The starting design was a nanobody against HipB, an HTH-type transcriptional regulator and antitoxin from Rhodobacterales, and it sat on the target using all three CDR loops and part of its framework.

Target sequence: MMSKQETIRSAKEIGAVIRKRRKALGITQKMLALQTGISVPTIIAVERGNEKSGIGVALALCEGLGIELTAGF

Starting nanobody: EVQLVESGGGLVQPGGSLTLSCAASGFTISSSMMAWYRQAPGKKRELVAGILSSGLTGYMDSVKGRFTISRDNAKNSVYLQMNSLRAEDTAVYYCARDEDIDGGESEYFISWGQGTLVTVSS

Co-folded model of the target and the binder:
Amino acid sequence: MMSKQETIRSAKEIGAVIRKRRKALGITQKMLALQTGISVPTIIAVERGNEKSGIGVALALCEGLGIELTAGF
Amino acid sequence: EVQLVESGGGLVQPGGSLTLSCAASGFTISSSMMAWYRQAPGKKRELVAGILSSGLTGYMDSVKGRFTISRDNAKNSVYLQMNSLRAEDTAVYYCARDEDIDGGESEYFISWGQGTLVTVSS
């Protein structure tokens, strides 16, 4: 199965990708919290696109969900 | 009527082991996320381990490798095997039926047991 690729240009877009991948894997926010060590409120905020959570947290969630991030330029 | 009854708590020395049991009635445990929470004196209740309806398990960082959550669908029961216990694991442990949807209002409907005390003496 080929990996899906989506363009990410904002905190809202990376949040949507994280939420979409998590739901595709059948994982709850609480289970993701257990697997990543990131709190449920923080996961909710990141999925909503709240930039105050920091890029490091978004990257950690991507790693926990097996999302590969690439850069085009 | 949903009921959750925890058992297996007690006094144990550091490095010791305990198995907690949770007997459920009023629902089928495989239809929900089941979880163990704990509350130490003066602290907020925290999620320790969970098992999804799919069977996927997860653990908080401080207990990974030491605790194992499992379920027995025939007995409608959930277990927490606790090994290599430390003083910091001292708490009241609660079994919970935790509705397994995105952080909406339905998460208000977590069913709890009465708790079982685990004391790790030092």

Numbering runs sequentially along each chain, not by an antibody scheme. Binder M33 in CDR1, L47 in the framework and D98 in CDR3 gathered around target K30, with D98 forming a salt bridge. In CDR2, binder L52 and L56 lay against target M31, and T57 made a backbone hydrogen bond to target Q35. Binder D102 in CDR3 paired with target R22 and K23.

All structures and binding outcomes here are computational estimates, and none was measured. Each mutant of the nanobody was compared with the parent sequence, meaning the best design up to that point.

L52→N in CDR2 came out behind in the prediction. Leucine had rested on target M31, and the mutant could not be placed reliably. A polar amide was probably a poor partner for methionine's oily side chain.

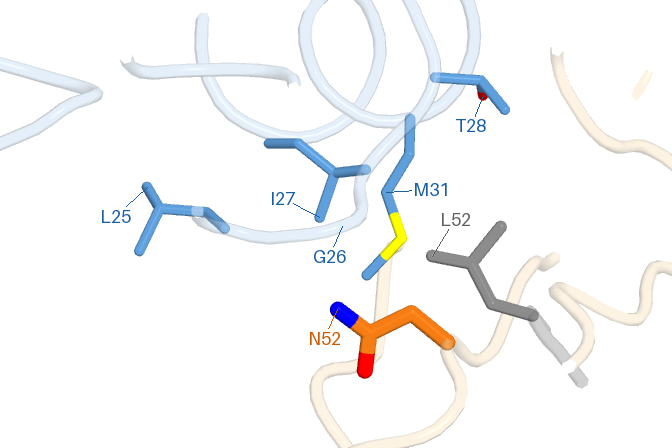
L52→N near target I27, T28 and M31, with the old side chain gray, the new one orange and target residues blue. These views use one predicted model apiece and draw its polar contacts as dashes; the discussion ignores those that don't recur across predictions.

D102→I in CDR3 fell far behind. No dependable model of the complex emerged, but isoleucine cannot form the salt bridges that aspartate had made with target R22 and K23, which likely explains the drop.

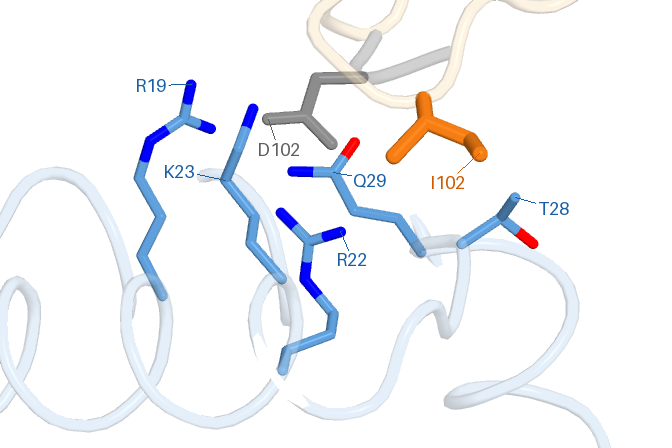
D102→I, laid onto the parent's pose, near target R19, R22 and K23.

With G50→D in CDR2, the prediction put the mutant far behind and left its position uncertain. Glycine had only grazed target M31 and L34, and there may have been little room for a side chain beside these nonpolar residues, especially a charged one.

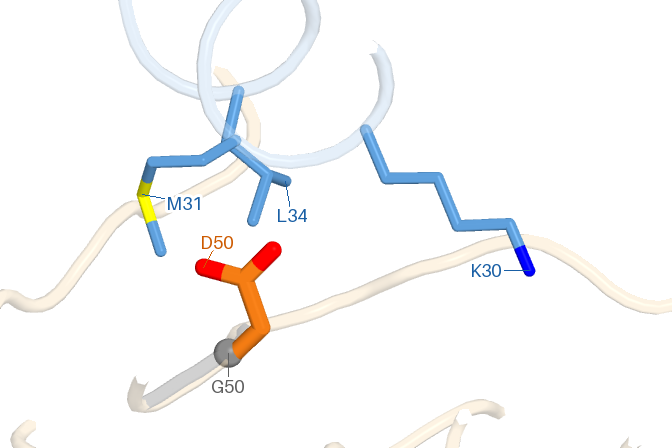
G50→D, laid onto the parent's pose, beside target K30, M31 and L34.

M33→L in CDR1 combined with G50→L in CDR2 finished far behind, without a trustworthy pose. Branched leucine may have fitted target K30 less well than flexible methionine, or crowded the space glycine had left by target M31 and L34. The two effects could not be separated.

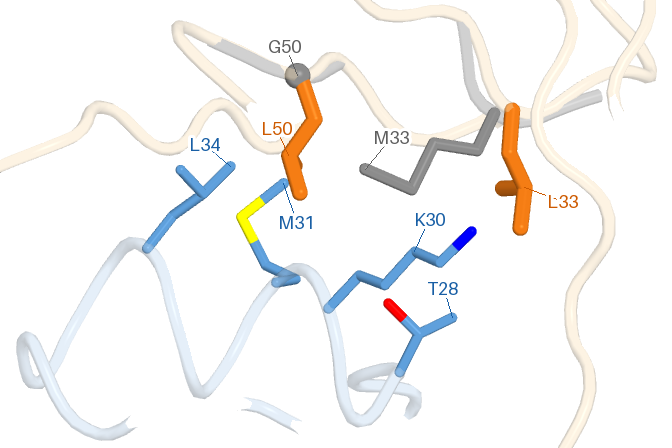
M33→L and G50→L, laid onto the parent's pose, near target K30, M31 and L34.

G58→A in CDR2 trailed the parent sequence. Glycine had brushed target M31, L34 and Q35. Even a methyl group may have hindered that close approach, although the mutant's placement was too uncertain to confirm this.

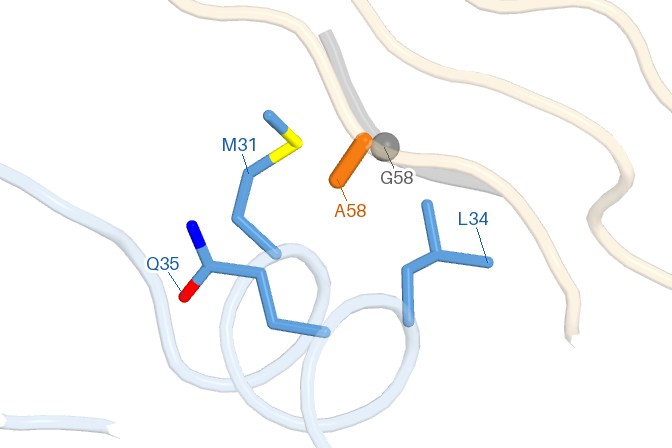
G58→A beside target M31, L34 and Q35.

The CDR3 pair D100→N and E107→D came out about level, so the parent sequence stayed. Aspartate at 100 had lightly touched target T28, and asparagine added only a glancing contact with target K30. Neither residue at 107 engaged the target steadily.

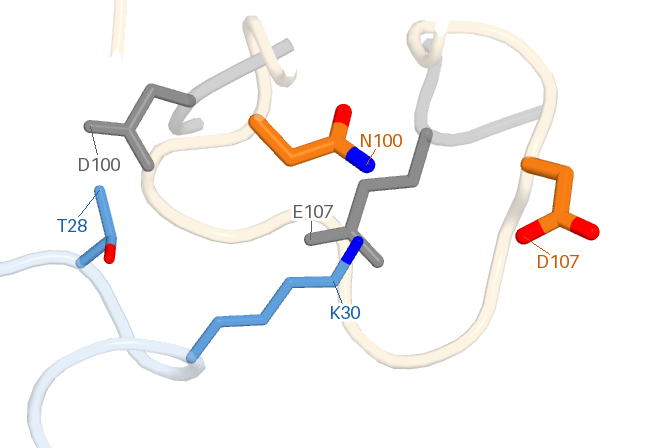
D100→N and E107→D, with target T28 and K30.

D100→T came out ahead in the prediction and entered the parent sequence. Where aspartate had skimmed target T28, threonine hydrogen-bonded to target K30 and packed against it. Lysine has a charged tip on a hydrocarbon stem, so threonine's hydroxyl and methyl groups plausibly suited both parts.

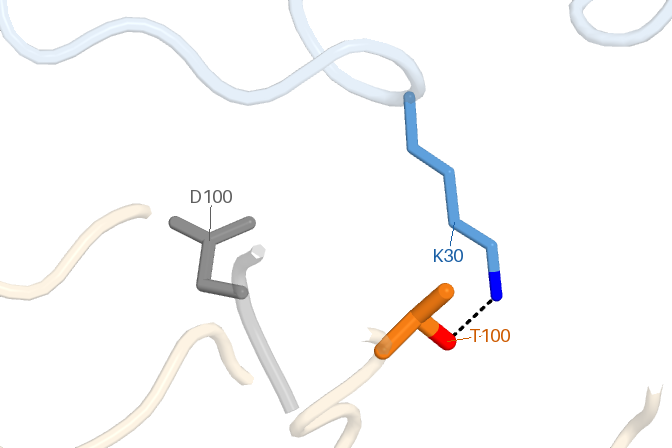
D100→T at target K30, with the old binder laid onto the new pose.

Two CDR2 mutations, L52→V and Y59→S, left the mutant far behind, with no reliable placement. Leucine had packed against target M31, while tyrosine had just reached target L34. Shortening both may have uncovered this nonpolar patch, but neither mutation could be blamed alone.

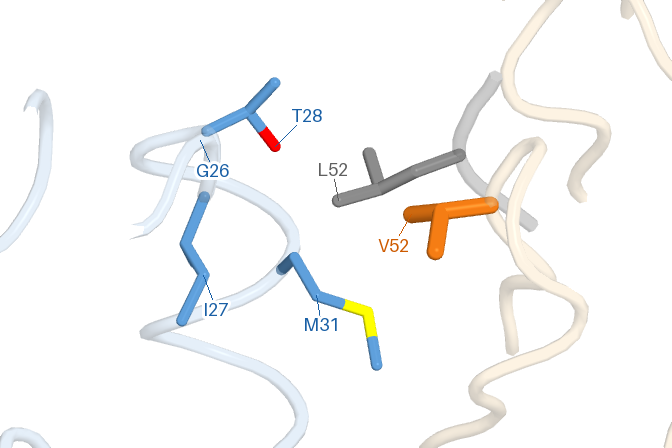
L52→V near target I27, T28 and M31.

G103→T in CDR3 landed far behind. Threonine reached target I44, but glycine's backbone hydrogen bond to target Q29 disappeared, as did the packing of binder D102 on that glutamine. A side chain branching so near the backbone may have shifted the loop.

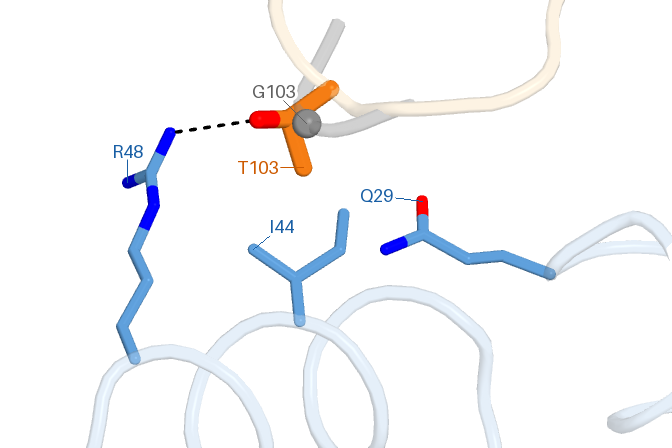
G103→T among target Q29, I44 and R48.

The prediction placed G58→R in CDR2 with D102→E in CDR3 far behind, and gave no convincing pose. In the parent sequence, D102 now bridged target R19, R22 and K23. Glutamate kept the charge but may have carried it too far, or arginine may have been too bulky where glycine had skirted target M31, L34 and Q35.

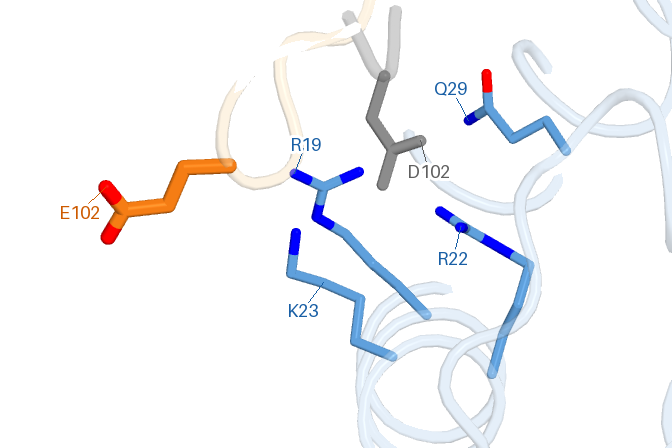
D102→E, laid onto the parent's pose, near target R19, R22, K23 and Q29.

E107→D on its own moved ahead and was carried forward. Neither side chain held a steady target contact, so direct contacts did not explain the gain. Binder E105 newly packed against target I44, which suggests an indirect adjustment of CDR3. The same mutation had left the outcome level when paired with D100→N, so its effect may depend on its neighbours.

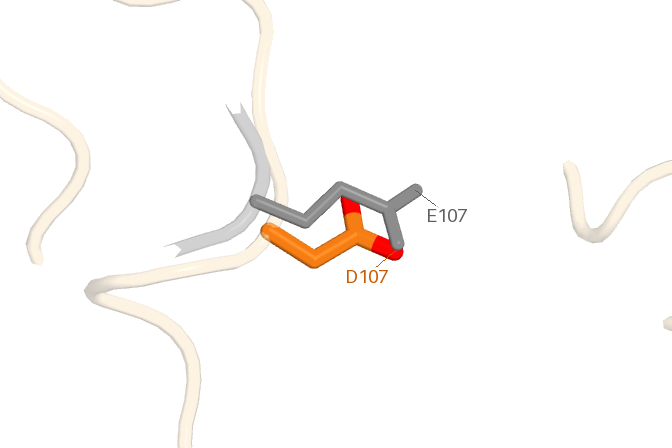
E107→D, with no target residue close enough to be drawn.

Together, I101→P and G103→D in CDR3 came out ahead, and both joined the parent sequence. Proline, like isoleucine, hardly met target Q29. Aspartate kept the backbone hydrogen bond to that glutamine and added another hydrogen bond to it, a salt bridge to target R19 and packing against target I44 and R48.

These gains apparently outweighed the nearby negative charge of target E47 and the lost packing of binder D102 on target R19 and binder E105 on target P41. Proline may also have helped by stiffening the loop, so the credit belonged to the pair.

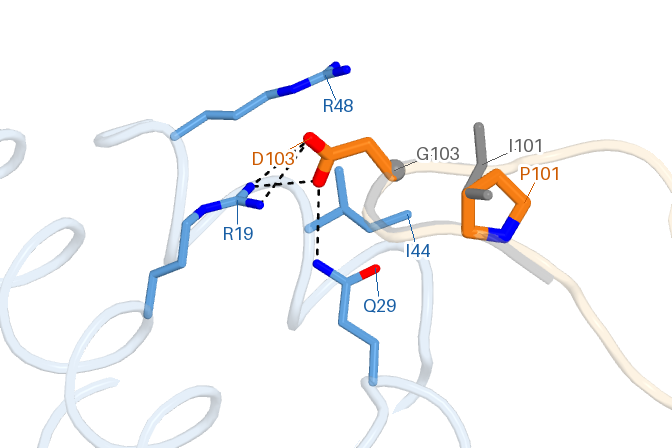
I101→P and G103→D, with target R19, Q29, I44 and R48.

D98→I in CDR3 dropped far behind and could not be positioned with confidence. Aspartate had both packed on target K30 and formed a salt bridge with it. Isoleucine presumably left the lysine's charge without a partner inside the interface.

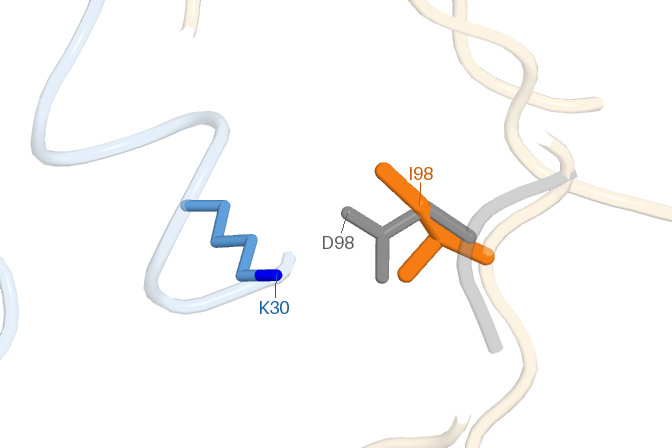
D98→I, laid onto the parent's pose, at target K30.

D103→Q ended far behind the parent sequence. Glutamine made a hydrogen bond to target R19 in place of the salt bridge, and lay against target Q29 without hydrogen-bonding to it. Packing on target I44 and R48 vanished, and binder L56 and D102 lost their packing on target M31 and Q29, respectively. This single mutation suggested that aspartate's charge, short reach or both mattered here.

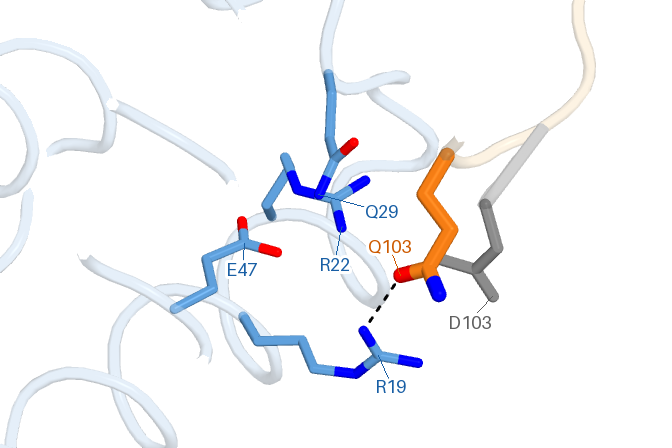
D103→Q near target R19, R22, Q29 and E47, with the old binder laid onto the new pose.

For E105→D in CDR3, the prediction was roughly a tie, and the parent sequence was kept. The shorter side chain gave up glutamate's contact with target I44, implying that this contact contributed little by itself.

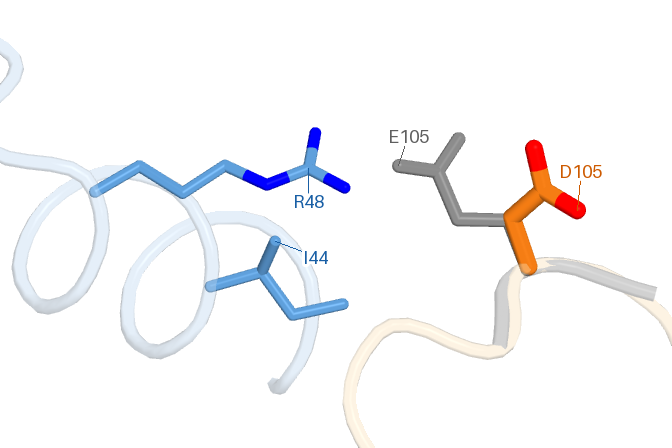
E105→D near target I44 and R48.

The mutant carrying M33→F in CDR1 and T100→D in CDR3 came out far behind. Phenylalanine still lay against target K30, but aspartate lost threonine's hydrogen bond and packing there. Binder D102 also lost its salt bridge to target R19 and its packing on target Q29, and binder D103 lost a hydrogen bond to that glutamine. Either mutation could have unsettled the loop.

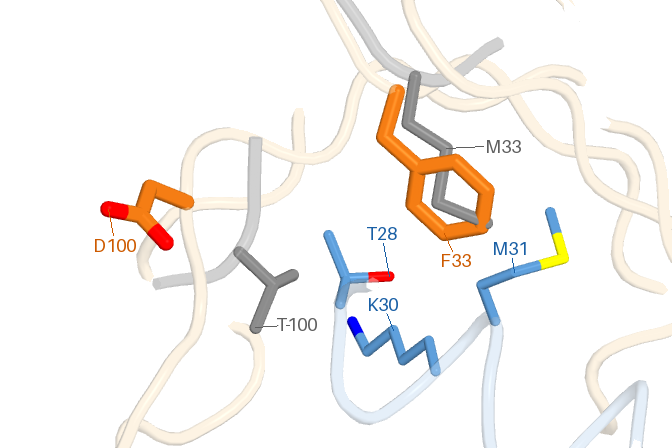
M33→F and T100→D beside target T28, K30 and M31.

Pairing S32→D in CDR1 with T100→D put the design far behind. Position 32 made no lasting target contact either way, while position 100 again let go of target K30. Binder M33 gained packing on target T28 and M31, but binder D103 slipped off target R48. Losing threonine was a plausible cause, given the earlier single mutation at 100, although S32→D may have contributed.

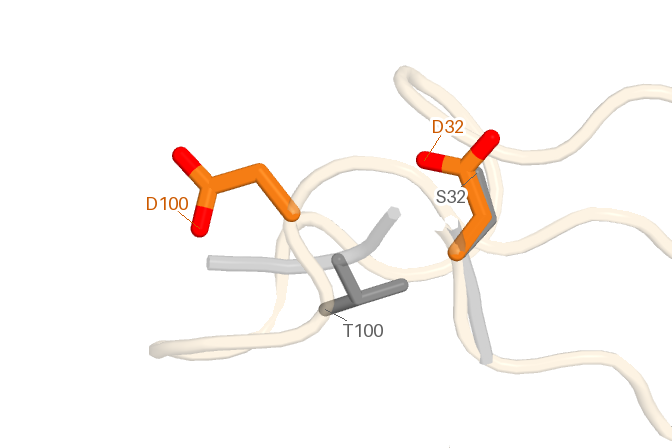
S32→D and T100→D, with the old binder laid onto the new pose and no target residue close enough to be drawn.

The best design overall carried D100→T, I101→P, G103→D and E107→D, all in CDR3. It came out far ahead of the starting design in the prediction, with a confidently modelled interface.

Final nanobody: EVQLVESGGGLVQPGGSLTLSCAASGFTISSSMMAWYRQAPGKKRELVAGILSSGLTGYMDSVKGRFTISRDNAKNSVYLQMNSLRAEDTAVYYCARDETPDDGESDYFISWGQGTLVTVSS

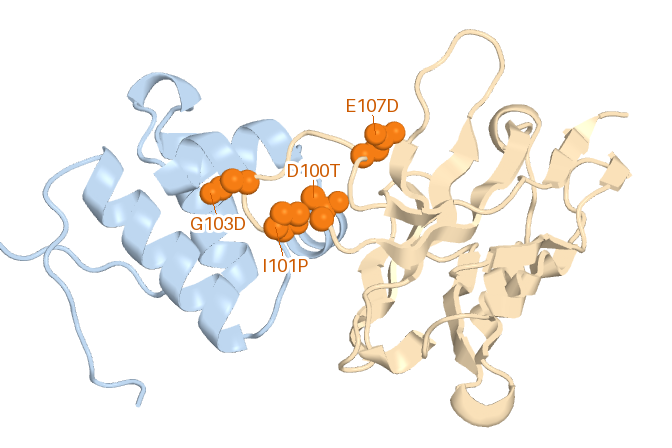
The whole final complex, with the target pale blue, the binder pale orange and side chains that differ from the start as orange spheres.

Taken together, the predictions favored a binder that served three neighbouring parts of the target. Around target K30, they favored an acid at binder position 98, threonine at 100 for hydrogen bonding and packing, and nonpolar support from binder M33 and L47, with framework Y37 adding a hydrogen bond. Against the basic patch of target R19, R22 and K23, they favored short acidic side chains at binder 102 and 103, the latter also hydrogen-bonding to target Q29. Over target I27 and M31, the favored designs kept leucines at binder 52 and 56, with glycines close by at 50 and 58.

Aspartate was preferred at binder 107, apparently for indirect reasons, while either acid served at 105. The changes to avoid, by these predictions, were adding side chains at binder 50 or 58, making 52 smaller or polar, returning 100 to aspartate, and removing the negative charge at 98, 102 or 103.